Changing side chains on a nanobody against a PadR family regulator

The chemical problem at this site is that greasy and charged side chains lie close together. Leucine, isoleucine, valine and proline share a stretch of helix and loop with lysine, arginine and glutamate, so a binder has to cover nonpolar surface while accommodating the polar groups around it. The target is a DNA-binding PadR family transcriptional regulator from Acidobacteriota, possibly just one domain of the full protein.

Target sequence: MSDEVKLSHTAAMILQAVNIGYLYGFSVMELTGLPSGTVYPALRRLERDGLIRSQWEKQSLADEELRPPRKYYKLTRTGERAIVVVLKRYPLLAKLTPASEESLSKELPA

The starting binder is a 112-residue nanobody (VHH): EVQLVESGGGLVQAGGSLRLSCVASGITIGDGMMAWYRQPPGNERDWVATIAGSYTYYADSVKGRFTVSRDNAKNTLYLQMNSLEPEDTATYYCWDYRNRIWGQGTLVTVSS

Predicted complex (target, then binder):
Amino acid sequence: MSDEVKLSHTAAMILQAVNIGYLYGFSVMELTGLPSGTVYPALRRLERDGLIRSQWEKQSLADEELRPPRKYYKLTRTGERAIVVVLKRYPLLAKLTPASEESLSKELPA
Amino acid sequence: EVQLVESGGGLVQAGGSLRLSCVASGITIGDGMMAWYRQPPGNERDWVATIAGSYTYYADSVKGRFTVSRDNAKNTLYLQMNSLEPEDTATYYCWDYRNRIWGQGTLVTVSS
Repeated sequence: MSDEVKLSHTAAMILQAVNIGYLYGFSVMELTGLPSGTVYPALRRLERDGLIRSQWEKQSLADEELRPPRKYYKLTRTGERAIVVVLKRYPLLAKLTPASEESLSKELPA
Repeated sequence: EVQLVESGGGLVQAGGSLRLSCVASGITIGDGMMAWYRQPPGNERDWVATIAGSYTYYADSVKGRFTVSRDNAKNTLYLQMNSLEPEDTATYYCWDYRNRIWGQGTLVTVSS
């Protein structure tokens, strides 16, 4: 009975966006169509709850792009298990297409 | 060294069946989340099916005809495709969510 992750549809959508490779707040906004005032608080809550972890990109990568380092997100093991429950509850989220390799940073830590 | 390799595609007449395989190397697929996608000629890559733990999910267009499964001893993901239609013609790709990798694809052609 308590196997169910209790995420709002909005939080579930954002978690799935990170799961399929939209690792920055702005790319999550673009995929989901949600405003920053929704996306960033949800990312903070997902991290507080242990479903995602944030990390700053390497300074060398940011320097190549002539910009400040960006914060990116990845699922924890708990987040990966939560995605199973999310897709059971919201199966249409499985239809979102994973980010292309061009839109993903291959330099992100595993 | 992480690699997904699809096989089992080919030419089949409408109403026929095929079983696709996706063999993983460099990783253990376990109970991890994986999916099949397909790309019809000249079109975007579309979701087909997902397996996560013991749960499976299907696009409406394939529900009841396709079955996704895996064999952990062989480190292999499968897609059993029955009652094939010409609209199923596509290159089929497997996808691993944890490692964010695609296979190279296997072409399925369904003739009328």

Residues are numbered sequentially along each chain, not by an antibody numbering scheme. All structures here are computed, and each change's effect is inferred from how the modelled interface is rated, with nothing measured. Each variant is built on the running best and compared with it.

Variant 1. Changing R to E at position 100, in CDR3, gives a poorer predicted binder. The arginine lies against target L23, whereas with glutamate the complex has no reliable modelled arrangement. Shortening the chain and reversing its charge may both be unhelpful beside a leucine, but there are no new contacts to check that against.

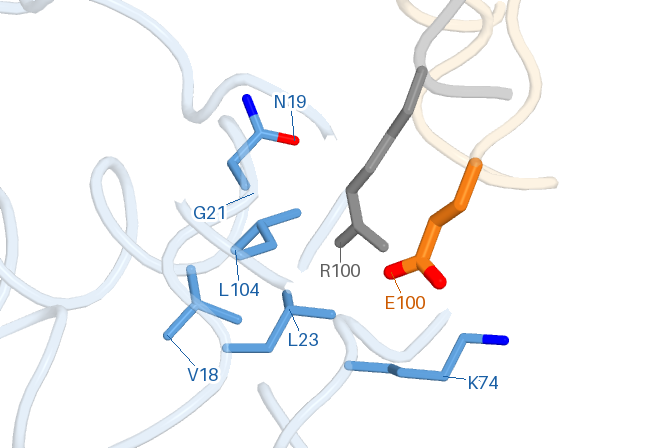
R to E at position 100 near target N19, G21, L23 and L104, with the old side chain gray, the new one orange and target residues blue. Only one of the repeated predictions is pictured each time, with dashes for its possible hydrogen bonds; the text goes by what most predictions agree on, which may be fewer bonds.

Variant 2. With Y to E at position 97, also in CDR3, the nanobody is a poorer predicted binder. The tyrosine rests on target I20, and the glutamate version cannot be placed with confidence. A carboxylate is costly to strip of water next to an isoleucine, which is a plausible cause.

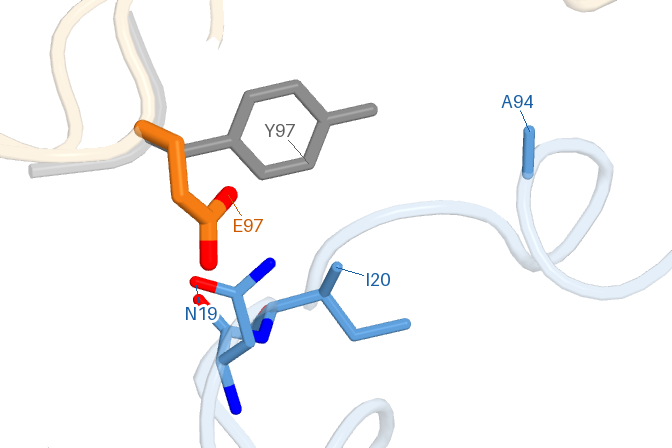
Y to E at position 97, with the variant overlaid on the earlier design's pose, near target N19, I20 and A94.

Variant 3. R to G at position 100 yields a poorer predicted binder. Glycine has no side chain to put against target L23, and the docking is again uncertain. Since this change adds no negative charge, glutamate's charge need not be the whole explanation for variant 1. Lost surface or a looser CDR3 could also matter.

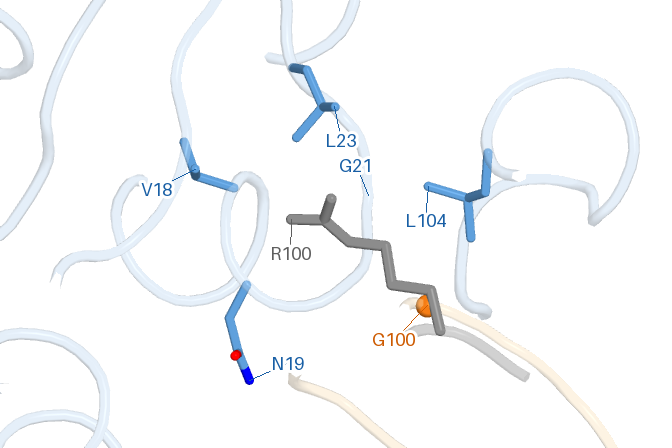
R to G at position 100, shown with target V18, N19, G21, L23 and L104.

Variant 4. Y to I at position 57, in CDR2, makes a far better predicted binder. The tyrosine touches target L87, K88 and P91 and hydrogen bonds to the K88 backbone, while isoleucine keeps only P91. The gains come elsewhere: binder M33 reaches target V84, binder W95 reaches target I20, and binder W102 hydrogen bonds to the backbone of target A99, although binder R98 stops packing against target E80. A compact hydrophobe suits the proline ring and probably lets the rest of the binding face settle better. I57 is carried forward in the new running best.

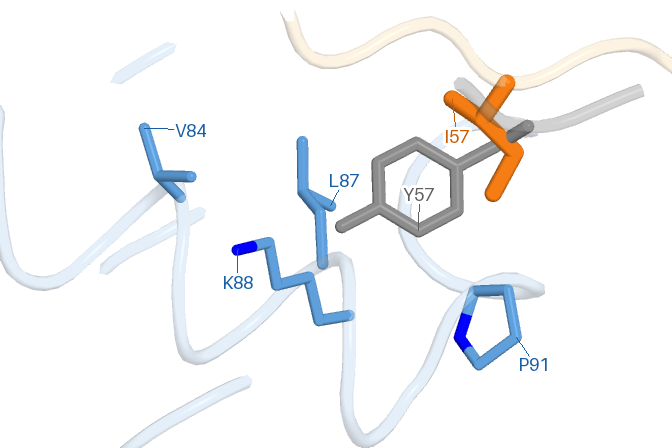
Y to I at position 57 beside target V84, L87, K88 and P91.

Variant 5. W to Y at position 95, in CDR3, leaves an essentially unchanged predicted binder. Tryptophan spans target I20, P98 and L104, and tyrosine retains just P98. Binder M33 also loses target V84, and binder W102 loses target E101 and its hydrogen bond to A99. The contacts do not explain why this costs so little, though an aromatic ring on P98 may be what matters most. The running best keeps W95.

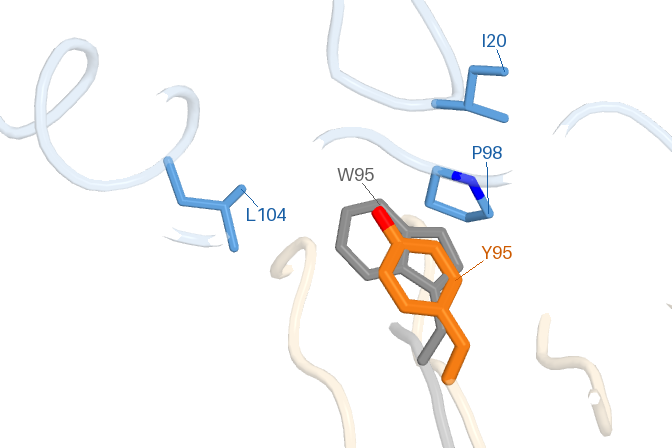
W to Y at position 95 with target I20, P98 and L104.

Variant 6. A far poorer predicted binder results from A to K at position 52, in CDR2. Alanine only grazes target V84. Lysine makes fuller contact with it, but binder M33 comes off target L87. The likely trouble is a long, charged side chain crowding a nonpolar spot and disturbing its neighbour's fit.

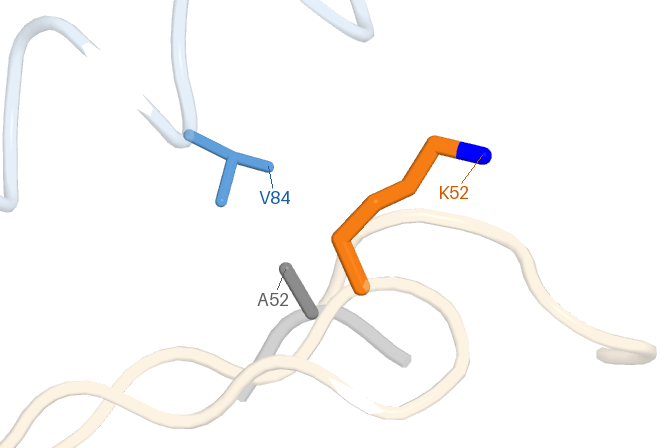
A to K at position 52 next to target V84.

Variant 7. R to A at position 100 is a poorer predicted binder. In the running best, the arginine lies along target L23 and L104, while alanine just brushes L104 and L108. A lone methyl group seems too little to make up for the packing that arginine's long stem provides.

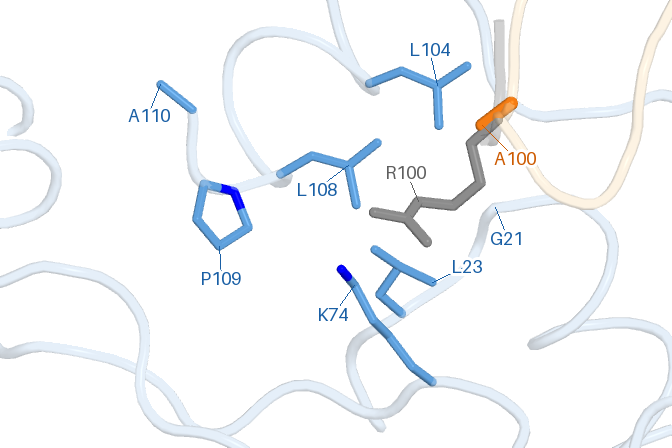
R to A at position 100 among target G21, L23, L104 and L108.

Variant 8. Going from W to V at position 95 produces a poorer predicted binder. Valine keeps no consistent contact where tryptophan covers target I20, P98 and L104, and the nanobody shifts on the target. Binder M33 loses target V84, and binder W102 loses its bond to the target A99 backbone. Tyrosine has those two losses as well without a penalty, so the difference is probably that valine cannot reach P98.

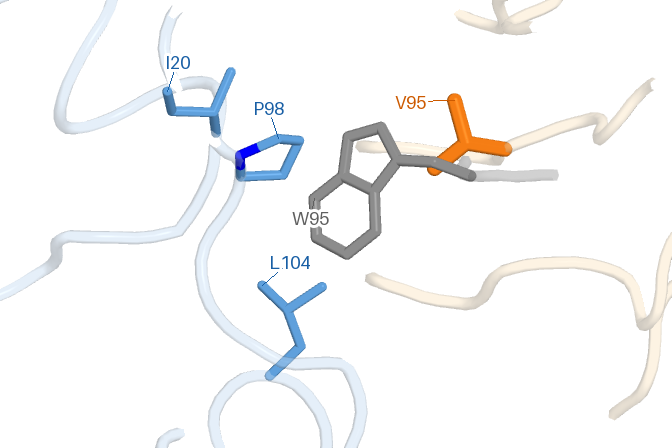
W to V at position 95, drawn with target I20, P98 and L104.

Variant 9. M to G at position 33, in CDR1, makes a far poorer predicted binder. Methionine lies across target I83, V84 and L87, and glycine holds on to none of them. Binder I57 picks up target K88, but binder W95 leaves target L104, and the hydrogen bonds from binder Y37 and W102 to the backbone of target L96 and A99 disappear. The flexible, nonpolar methionine appears to anchor the interface well beyond its own patch.

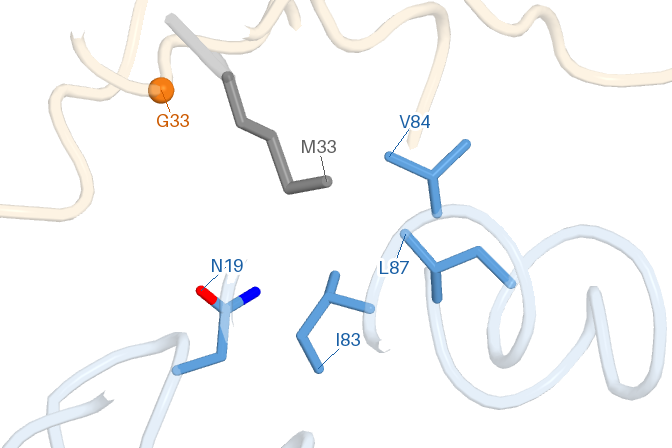
M to G at position 33 facing target I83, V84 and L87.

Variant 10. With Y to L at position 97, the result is a far poorer predicted binder. Tyrosine sits against target N19 and I20 in the running best, and the leucine version has no dependable pose. Being nonpolar is evidently not enough here. Leucine's forked shape or lack of a polar group may be at fault, but no contacts are available to decide.

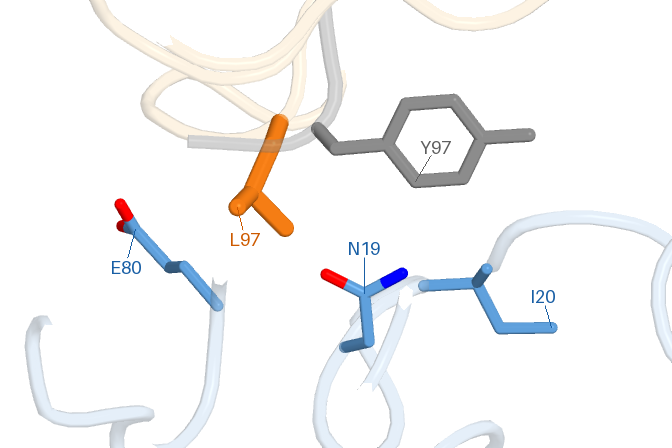
Y to L at position 97 near target N19, I20 and E80.

Variant 11. Changing Y to Q at position 55, in CDR2, leads to a far poorer predicted binder. The tyrosine lies against target K88. Glutamine hydrogen bonds to that lysine and touches V84, and binder D46 gains a salt bridge with target K95. Meanwhile binder M33 loses target V84, binder W95 loses target I20, and binder W102 loses its A99 backbone bond. Polar links near the solvent are apparently a weak substitute for the ring and the packing it supports.

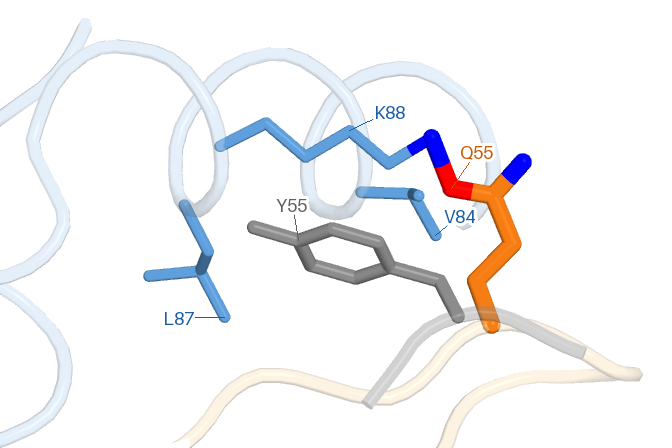
Y to Q at position 55 alongside target V84, L87 and K88.

Variant 12. I to E at position 57 is a far poorer predicted binder. Both side chains touch target P91, but glutamate brings a charge that proline cannot pair with. Binder W47 gains a hydrogen bond to the target A94 backbone, while binder M33 parts from target V84 and binder W95 from target I20 and L104. This suggests that position 57 influences how the whole face sits, and needs to be nonpolar as well as compact.

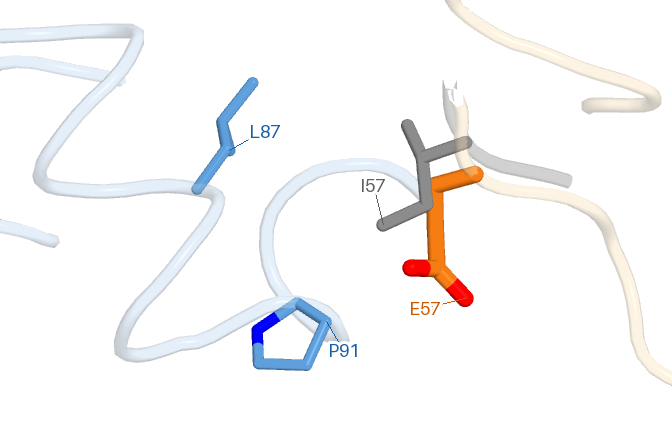
I to E at position 57 with target L87 and P91.

Variant 13. R to T at position 100 gives a better predicted binder. Arginine's packing on target L23 and L104 gives way to light touches on N19, G21, L104 and L108, which do not clearly account for the gain. Threonine is uncharged yet more substantial than glycine or alanine, and its branched shape may steady CDR3. T100 joins I57 in the running best.

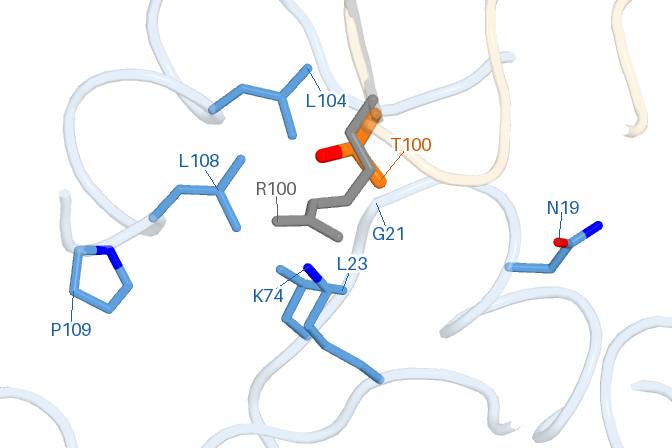
R to T at position 100 among target N19, G21, L23, L104 and L108.

Variant 14. A poorer predicted binder comes from Y to V at position 55. Valine still touches target K88, as tyrosine does, and binder I57 gains target L87, so no lost contact explains the drop. Presumably the small side chain covers the lysine's hydrocarbon stem less well than a flat ring.

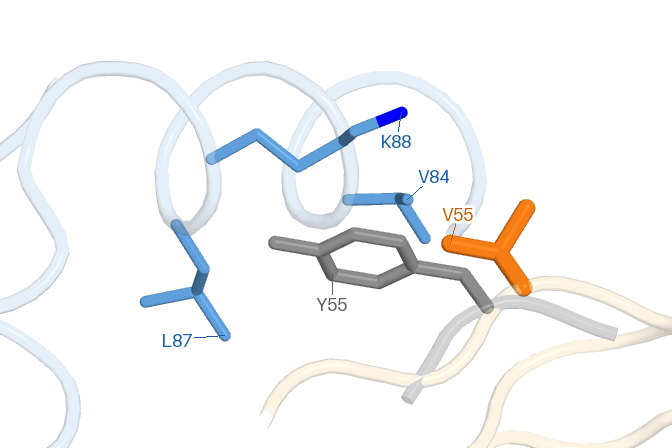
Y to V at position 55 beside target V84, L87 and K88.

Variant 15. Y to S at position 97 makes a far better predicted binder. Tyrosine contacts target N19 and I20, whereas serine stays against N19 and hydrogen bonds to its backbone. Binder M33 moves from target I83 and V84 onto I20, and binder Y55 gains target L87. At target T97, binder W102 gains contact as a backbone hydrogen bond from binder R45 is lost. A small, neutral hydroxyl seems to satisfy the backbone while leaving room for methionine, which neither glutamate nor leucine would do as well. S97 is carried forward.

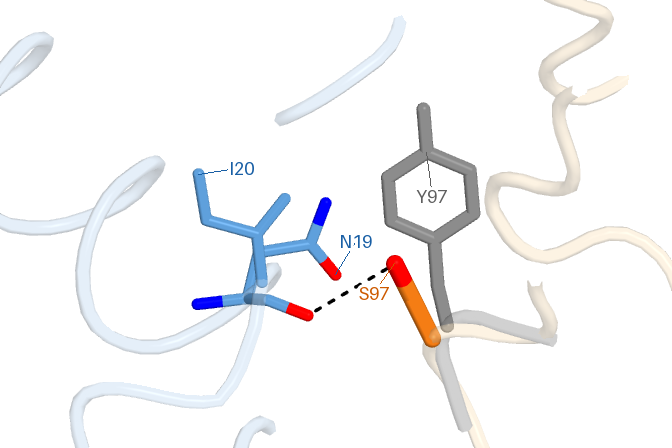
Y to S at position 97 next to target N19 and I20.

Variant 16. With Y to E at position 55, the nanobody is a far poorer predicted binder. Tyrosine's packing on target L87 and K88 is replaced by contact with V84 and a salt bridge to K88. Binder D31 also pairs with target R77, and binder I57 reaches target K88. However, binder M33 slips from target I20 to I83, and binder Y37 and W47 lose their packing on target T97 and K95, respectively. As with glutamine, a polar link to the lysine does not seem to repay the loss of the ring.

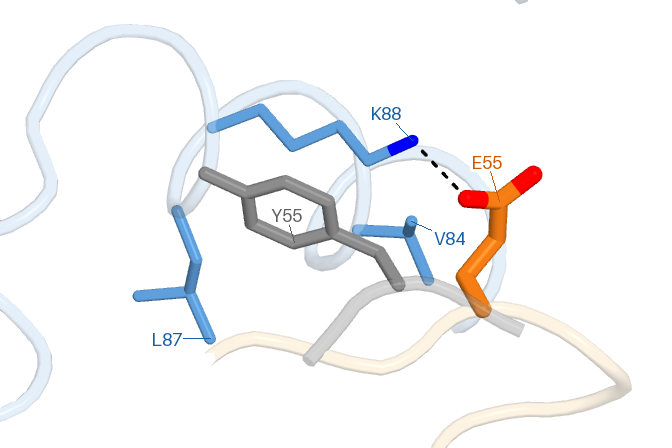
Y to E at position 55 facing target V84, L87 and K88.

The overall best is variant 15, which combines I57, S97 and T100. It is a far better predicted binder than the starting nanobody, and its interface is modelled with confidence.

Final sequence: EVQLVESGGGLVQAGGSLRLSCVASGITIGDGMMAWYRQPPGNERDWVATIAGSYTIYADSVKGRFTVSRDNAKNTLYLQMNSLEPEDTATYYCWDSRNTIWGQGTLVTVSS

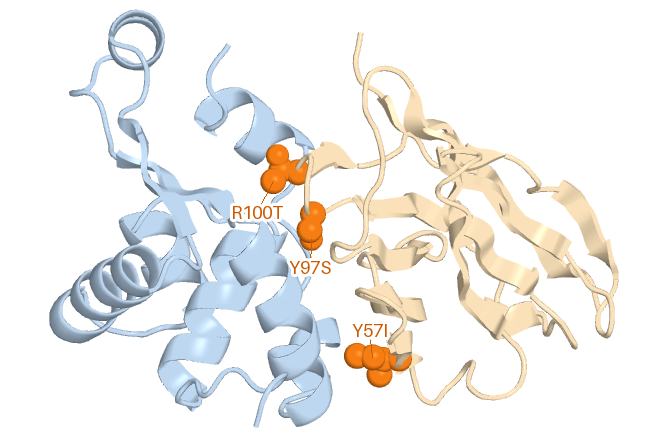
The whole final complex, with the target pale blue, the binder pale orange and side chains that differ from the start as orange spheres.

For this target, the predictions favor nonpolar and aromatic packing at the heart of the interface. That means methionine at binder position 33 against target I20 and L87, tyrosine at 55 against target L87 and K88, and tryptophan or tyrosine at 95 over target P98. Binder framework residues Y37, W47 and W102 cover target A94 through E101, with backbone hydrogen bonds from Y37 and W102. Binder R45 and R98 form salt bridges with target E101 and E80, although R98 also sits near the like-charged R77. None of those framework residues or arginines is varied here, so their importance is untested.

Around that core, the predictions favor modest side chains: serine at 97 for the target N19 backbone, isoleucine at 57, threonine at 100 and alanine rather than lysine at 52. I57 and T100 are not among the main contacts of the final complex, so they may help mostly through fit. The changes to avoid are glutamate at 55, 57, 97 or 100, leucine at 97, glycine at 33, valine at 55 or 95, and glycine or alanine at 100. Trading the ring at 55 for a hydrogen bond or salt bridge to target K88 is also disfavored, however attractive that new bond looks.